Side-chain changes in a minibinder against a sigma-70 factor

A surface that mixes nonpolar side chains with charged ones and exposed loop backbone poses a chemical problem: a binder must cover the greasy parts without leaving polar groups buried and unpaired. The target here is an RNA polymerase sigma-70 factor of the Rhodopirellula/Verrucomicrobium family, from Rubritalea, and the binder is an 80-residue protein with three helices. All structures and effects on binding are computed, and none has been tested experimentally.

Target sequence: MSDSGTFEELLVAHQGFIRGMVISLGVLRHDADDLVQQVNVKLFNMQEQYEQGTNFKAWVASVCRFTCLSYFRDKQRRPHLDMSEQALDALQETYIQHYEQMDQRYELLEICLQSMPQKDRDVLREFYKRGESIKEIAEQLKKSAVAMRKYISRLRKSLKECIERRLK

Starting binder sequence: MGFNLSEKERKELLQFFKLEAQLLVQIAQEGIKNGKMSEKDKEEVRDKLFQIILFVVVNFPGKDAEETAQEIIKLYRSFN

A model of the two together, with the target as the first chain:
Amino acid sequence: MSDSGTFEELLVAHQGFIRGMVISLGVLRHDADDLVQQVNVKLFNMQEQYEQGTNFKAWVASVCRFTCLSYFRDKQRRPHLDMSEQALDALQETYIQHYEQMDQRYELLEICLQSMPQKDRDVLREFYKRGESIKEIAEQLKKSAVAMRKYISRLRKSLKECIERRLK
Amino acid sequence: MGFNLSEKERKELLQFFKLEAQLLVQIAQEGIKNGKMSEKDKEEVRDKLFQIILFVVVNFPGKDAEETAQEIIKLYRSFN
Repeated sequence: MSDSGTFEELLVAHQGFIRGMVISLGVLRHDADDLVQQVNVKLFNMQEQYEQGTNFKAWVASVCRFTCLSYFRDKQRRPHLDMSEQALDALQETYIQHYEQMDQRYELLEICLQSMPQKDRDVLREFYKRGESIKEIAEQLKKSAVAMRKYISRLRKSLKECIERRLK
Repeated sequence: MGFNLSEKERKELLQFFKLEAQLLVQIAQEGIKNGKMSEKDKEEVRDKLFQIILFVVVNFPGKDAEETAQEIIKLYRSFN
């Protein structure tokens, strides 16, 4: 969104985006409020570096990324990455360019899951939680392996169709 | 077709979801080692990994997306 509001107005309007970014970068929910607060403080202190009329979301995402990386480095929680910093930045920039669509689809996925019978949600959760082979889950549910594959396939298709319907 | 993605962007997003899952698990495992993970925190991690898996398999067709999901599923299972 190209921006014409005051800095404080832009910052308030983007609180959900900031929290989403912090969580997407791997910060657990119980740490997320602390990191969101640190990001907000840093953004406020750096506000004169934001060029008016440029992509506020991209600038905020950059600050989120650096703040979270510093957090992970300081806590010695940095993952073992075999890719260059440039490659990592490219992945994150592509995510940021599509953030609004991805956020919308995550919201719709949750809505569509909640509209599904509880039994079907539980099967999906158990299928991926155990995830070993369809045979193991099929035995627990007293289904043939073929029937189980068809069942999971239908549930996934139902979620996709629900999401696509609601995007229209 | 909800995403208007180039082939490069699609590949990068799939790699990003795998990275997100890897980071989440590594951070959570360090929390467990240091005694900083409640059972509620562990369940939040499991829920987030489940959401990432479903997001990938529902929104991204193709063999590469299924392969990415399987890598994330392995991480999901390895997390207690």

Each candidate is built on the running best, initially the starting design, and compared with it. Changes always refer to the binder.

Consider E12V+Q51L+V57Y+V58A. In the first helix, Glu12 hydrogen-bonds to target Thr94; in the second, Gln51 grazes target Leu109, Val57 meets Arg156, and Val58 rests on Leu159 and Lys160. The set tends to leave predicted binding alone. Val12 loses the hydrogen bond and Ala58 recedes, while Leu51 packs against target Leu109 and Glu110 and Tyr57 reaches Tyr128. Gains and losses may cancel.

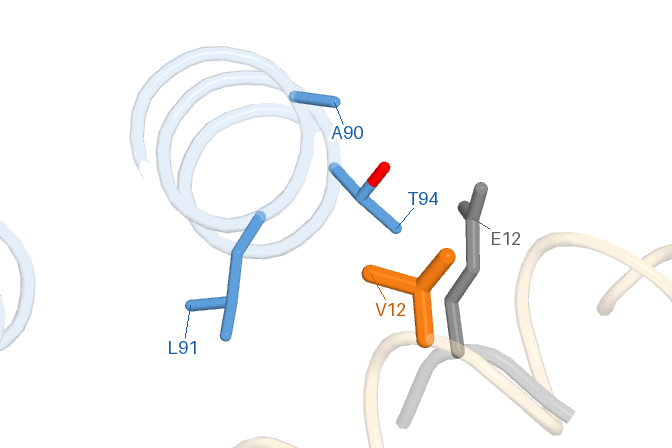
E12V near target Ala90, Leu91 and Thr94, with the old side chain gray, the new one orange and target residues blue. Throughout, dashed lines are the polar contacts of just the one model drawn; the text counts only contacts that most of the models share.

In L23I+L54V, first-helix Leu23 has no steady partner, whereas second-helix Leu54 lies against target Leu109, Leu113 and Tyr128. The variant probably binds as strongly as the running best in the model. Ile23 finds target Pro79 and Leu81. The shorter Val54 gives up Leu113, but binder Phe50 takes over that contact, perhaps compensating.

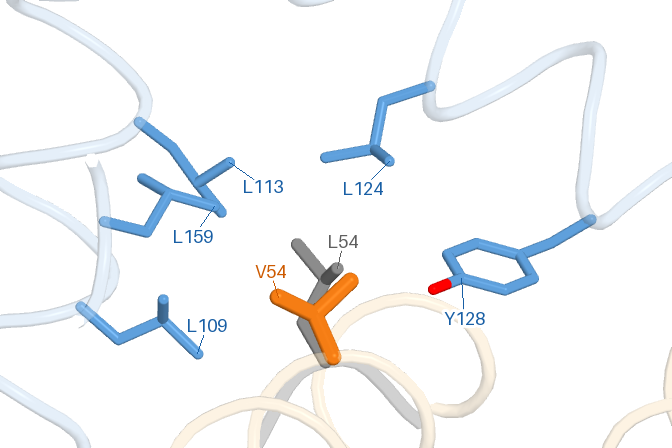
L54V with target Leu109, Leu113, Leu124, Tyr128 and Leu159.

F3M+V57P replaces Phe3, which lies in the N-terminal loop against target Gln101, Met102 and Arg105, and Val57, beside target Arg156. With both in place, the binder is predicted to match the running best. Met3 and Pro57 keep the same partners, and the Met3 backbone hydrogen-bonds to Gln101. An aromatic ring thus seems dispensable at position 3.

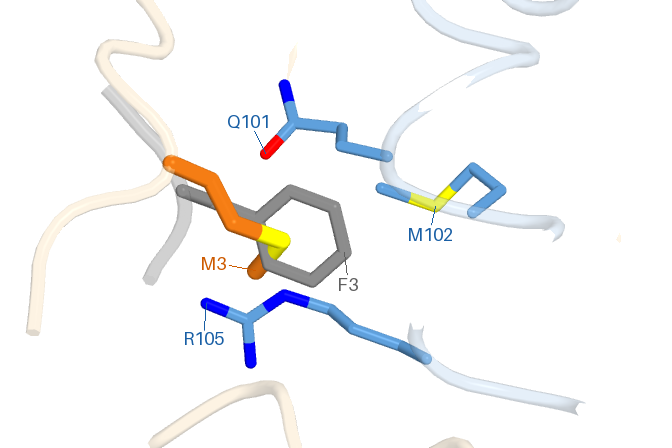
F3M with target Gln101, Met102 and Arg105.

K48R+P61D changes Lys48 in the second helix and Pro61 in the following loop, neither in steady contact with the target. By prediction, this variant may well bind more tightly than the running best, and it is carried forward. Its new side chains hardly explain why: Arg48 sits near the like charge of target Arg29, and Asp61 only brushes Lys160. The gain may arise in the first helix, where Leu23 and Leu24 now meet target Leu25 and Gly26, and Asn34 hydrogen-bonds to the Gln76 backbone.

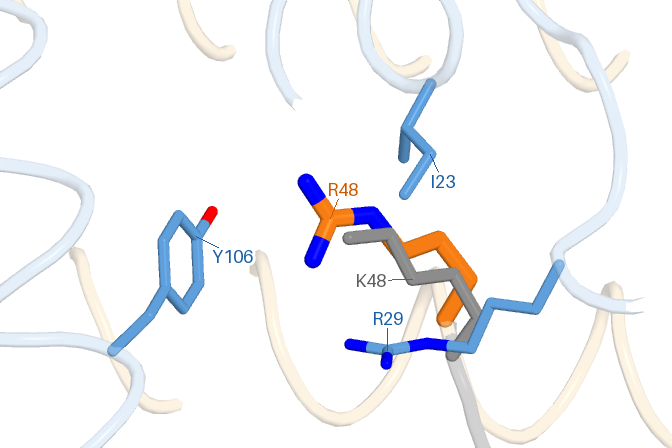
K48R with target Ile23, Arg29 and Tyr106.

Second-helix Ile52 skims target Tyr106, and third-helix Glu66 currently has no steady partner. Assuming the binder acquires I52R+E66Y, the complex is expected to be as stable as before. Arg52 packs on Tyr106, while Tyr66 makes no lasting contact. Both positions appear peripheral in this pose.

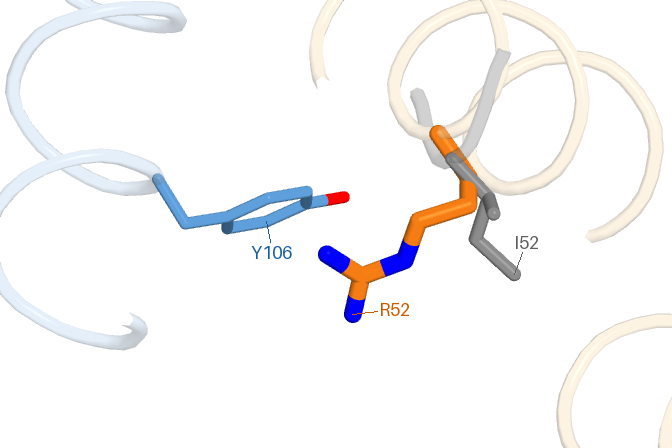
I52R beside target Tyr106.

Consider R48V+F55T, which removes the arginine near target Arg29 and a second-helix ring that covers target Met102, Arg105, Tyr106 and Leu109. The pair tends to worsen predicted binding. Val48 packs against Arg29, but Thr55 scarcely reaches the patch the ring occupied. A small polar residue probably leaves that surface poorly covered, although losing Arg48 may also contribute.

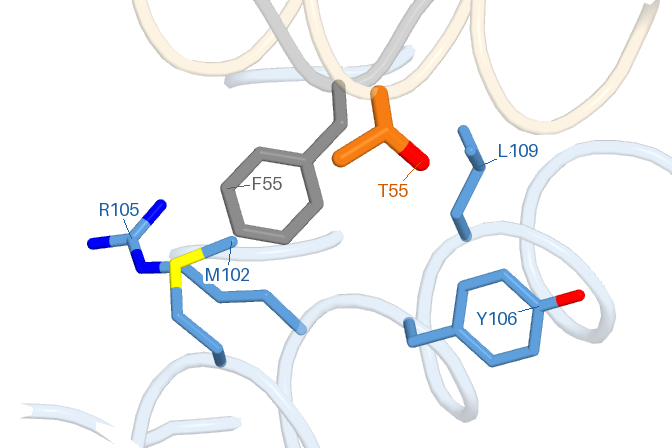
F55T with target Met102, Arg105, Tyr106 and Leu109.

L24M+N34S alters two first-helix residues: Leu24 rests on target Gly26, and Asn34 hydrogen-bonds to the backbone of target Gln76. The modeled variant probably binds less strongly. Neither replacement holds a contact, and binder Asp41 and Glu44 also let go of target Leu28. Serine may be too short to reach the backbone, and flexible methionine may settle less readily than leucine.

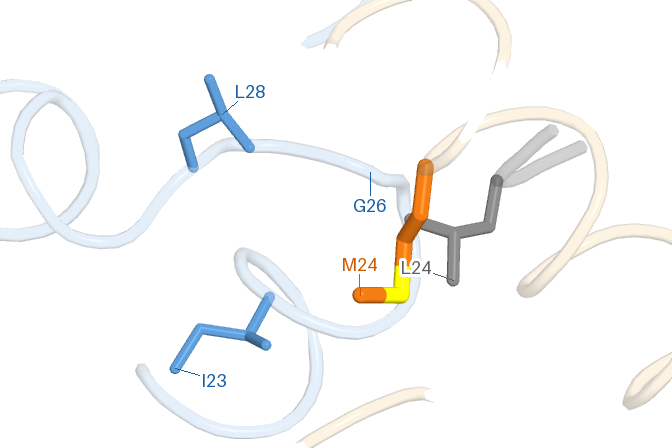
L24M with target Ile23, Gly26 and Leu28.

E20Q+Q26E swaps acid and amide along the first helix, where Glu20 touches target Ser24 and Gln26 hydrogen-bonds to the Asp82 backbone. With the swap in place, the binder matches the running best in the prediction. Gln20 keeps its contact, while Glu26 loses the bond. New contacts from binder Lys36 and Met37 to target Gln76 and Arg77 may offset that loss.

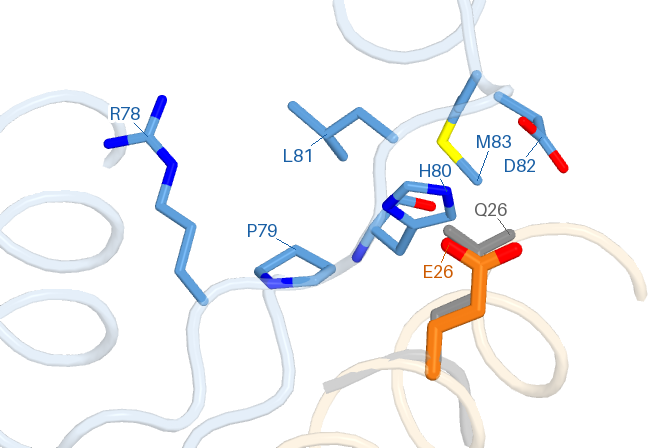
Q26E beside the target stretch from Arg78 to Met83.

Q26Y+G31L enlarges the same Gln26, along with first-helix Gly31, which lightly touches target Gln76. This variant may well bind less tightly than the running best, according to the model. Tyr26 hydrogen-bonds to the target Arg77 backbone and Leu31 packs on Leu28, but binder Asn34 loses its bond to Gln76 and Leu23 leaves Leu25. The added bulk seems to displace existing contacts.

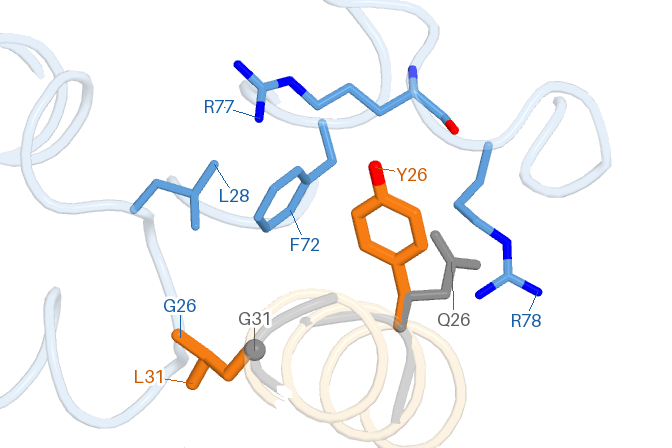
Q26Y and G31L with target Gly26, Leu28, Phe72, Arg77 and Arg78, the old binder laid onto the new pose.

In L13V+I27L+Q51M+N80Q, first-helix Leu13 touches target Thr94, His98 and Met102, and Ile27 touches Gly26 and Phe72. Gln51 only grazes the target around Leu109, as C-terminal Asn80 does at Lys129. Assuming the binder acquires these changes, the complex is predicted to be more stable, and this becomes the running best. Leu27 extends to target Pro79 and Leu81 and forms a backbone hydrogen bond to Gln76, while Met51 packs against Tyr106, Leu109 and Glu110. Val13 gives up Thr94, and Gln80 is free. Fuller nonpolar packing is a plausible cause, but no single change can be credited.

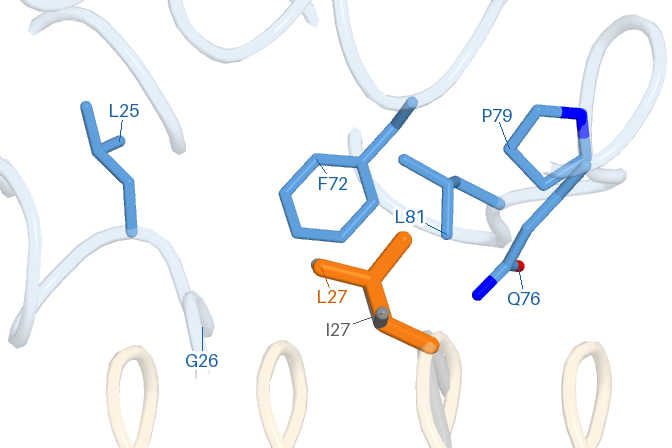
I27L with target Leu25, Gly26, Phe72, Gln76, Pro79 and Leu81.

Consider L27G+E30D+N34H+E44N. Besides Leu27, it replaces Glu30, which lies on target Pro79, Asn34, bonded to the Gln76 backbone, and second-helix Glu44, which packs on Leu28 and bonds to the Arg29 backbone. The set tends to worsen predicted binding greatly, and the pose shifts. Asp30 forms a salt bridge with target Arg77, but Gly27 barely reaches the target, and His34 and Asn44 disengage. One ion pair apparently cannot replace the lost packing and hydrogen bonds.

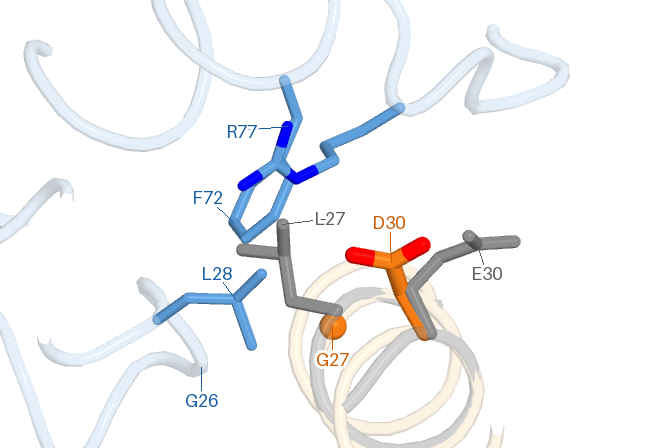
L27G and E30D with target Gly26, Leu28, Phe72 and Arg77, the old binder laid onto the new pose.

G2I+L27I changes Gly2, whose backbone bonds to target Arg105, and returns Leu27, with its reach to Pro79 and Leu81, to isoleucine. The variant probably binds as strongly in the model. Ile2 loses the hydrogen bond, and Ile27 keeps only target Gly26 and Phe72. The wider reach of leucine may therefore matter little.

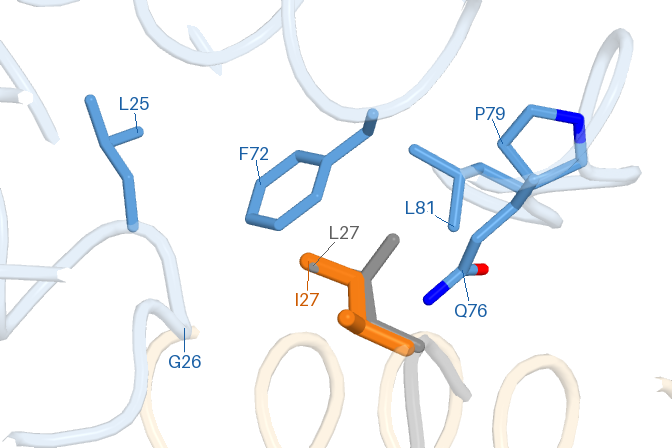
L27I with target Leu25, Gly26, Phe72, Gln76, Pro79 and Leu81.

F3H+R48F+E66A+R77D touches scattered sites. Phe3 covers target Gln101, Met102 and Arg105, Arg48 now hydrogen-bonds to the backbone of Ile23 and Val27, Glu66 pairs with Arg156, and third-helix Arg77 skims Lys129 through Glu132. With these changes in place, the binder is predicted to underperform the running best by a wide margin. The pose moves, Phe48 packs on target Leu25, and the other new residues make no steady contact. Phenylalanine cannot donate arginine's hydrogen bonds, and histidine is more polar than the ring it replaces; either could contribute.

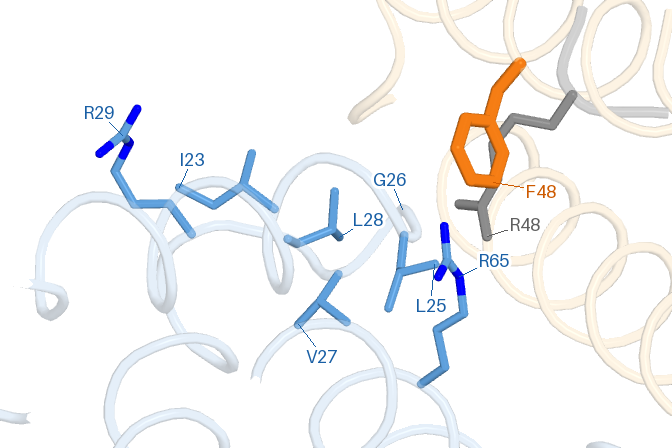
R48F with target Ile23, Leu25 through Arg29, and Arg65.

D41I+V58D acts at both ends of the second helix. Asp41 packs on target Leu28 and hydrogen-bonds to His30, while Val58 sits against Arg156, Leu159 and Lys160. In the model, this variant may well bind far less tightly than the running best. The pose changes, Ile41 detaches, and Asp58 makes only glancing contact despite the basic residues nearby. Since alanine was tolerated at position 58 in another combination, a charge beside Leu159 seems more harmful than lost bulk, though the missing His30 bond may also matter.

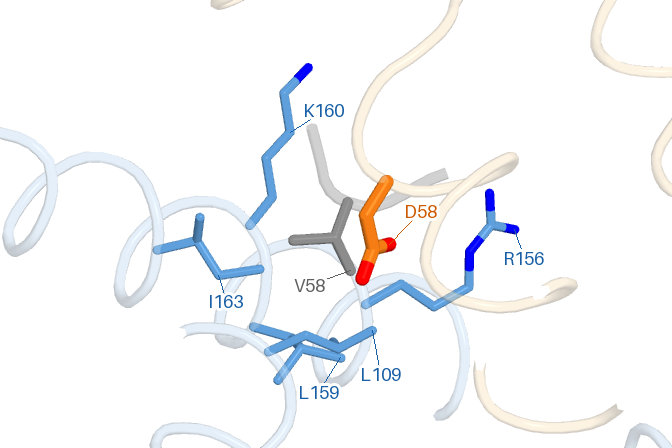
V58D with target Leu109, Arg156, Leu159, Lys160 and Ile163.

G2K+F3L+Q26E+D41E changes Gly2 and Phe3, both at target Arg105, along with Gln26 at Asp82 and Asp41 at Leu28 and His30. Assuming the binder acquires them, the complex is expected to be much less stable. In a shifted pose, Leu3 keeps the same partners, and Glu26 gains a salt bridge to target Arg78 and a hydrogen bond to His80. Lys2 merely brushes the like-charged Arg105, and Glu41 loses both partners. Other combinations tolerated Q26E and the loss of the Gly2 bond, so suspicion falls on the lysine charge or the longer acid at position 41.

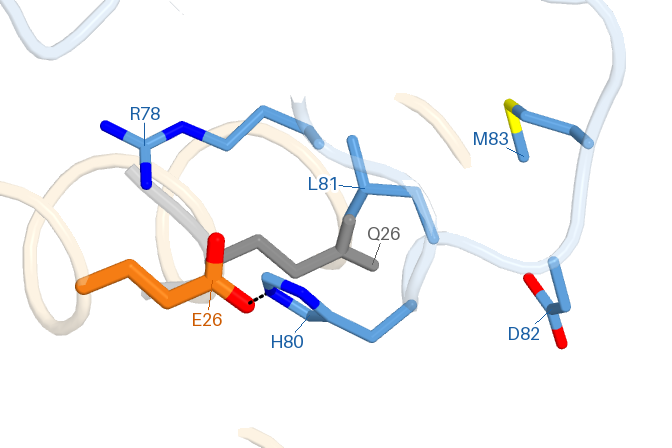
Q26E with target Arg78, His80, Leu81, Asp82 and Met83.

Consider M1S+L27I, in which Met1 barely meets target Glu164 and Leu27 spans Gly26, Phe72, Pro79 and Leu81. The pair tends to leave predicted binding alone. Ser1 only skims target Arg105, and Ile27 again retains just Gly26 and Phe72, suggesting that either isomer suffices.

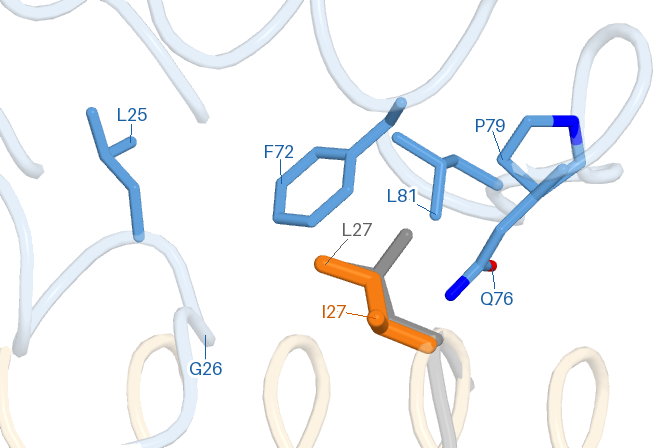
L27I with target Leu25, Gly26, Phe72, Gln76, Pro79 and Leu81.

N4K+N59L replaces Asn4, whose backbone bonds to target Gln101, and second-helix Asn59, which bonds to Arg105. The variant probably binds as strongly, by prediction. Both bonds disappear, but Leu59 packs on target Arg105 and Ile163, perhaps trading polar contact for nonpolar contact of similar value.

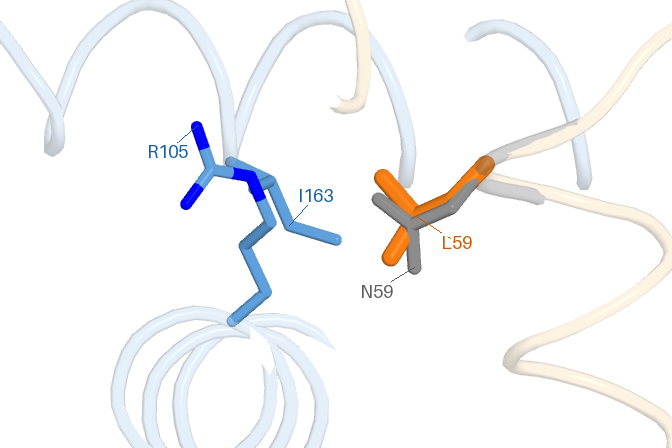
N59L with target Arg105 and Ile163.

The best design overall carries K48R+P61D and L13V+I27L+Q51M+N80Q. It is predicted to bind far better than the starting design, with a confidently modeled interface.

Final binder sequence: MGFNLSEKERKEVLQFFKLEAQLLVQLAQEGIKNGKMSEKDKEEVRDRLFMIILFVVVNFDGKDAEETAQEIIKLYRSFQ

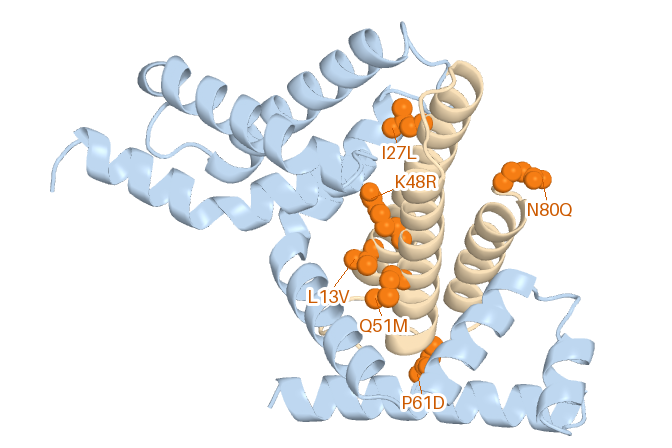
The final complex, with the target pale blue, the binder pale orange and side chains that differ from the start as orange spheres.

The predictions favor a nonpolar face on the binder's second helix: Phe50, Met51, Leu54, Phe55 and Val58 cover the target surface that includes Tyr106, Leu109, Leu113, Tyr128 and Leu159. They also favor a sizable hydrophobic residue at position 3 against target Met102, and leucine or isoleucine at 27 against Gly26 and Phe72. Around this packing, the preferred polar residues are Asn34, Glu44 and Arg48, which bond to target backbone, and Asp41, which bonds to His30. Binder Asp47, Asp61 and Glu66 pair with target Arg125, Lys160 and Arg156, though their individual worth is untested.

Because changes came in groups, the cautions are inferences. The predictions disfavor sets that strip the side chain from position 27, put a small polar residue at 55 or a charge at 58, add bulk at 26 and 31 together, or disturb the hydrogen bonds at 34, 41, 44 and 48, even when a new salt bridge appears.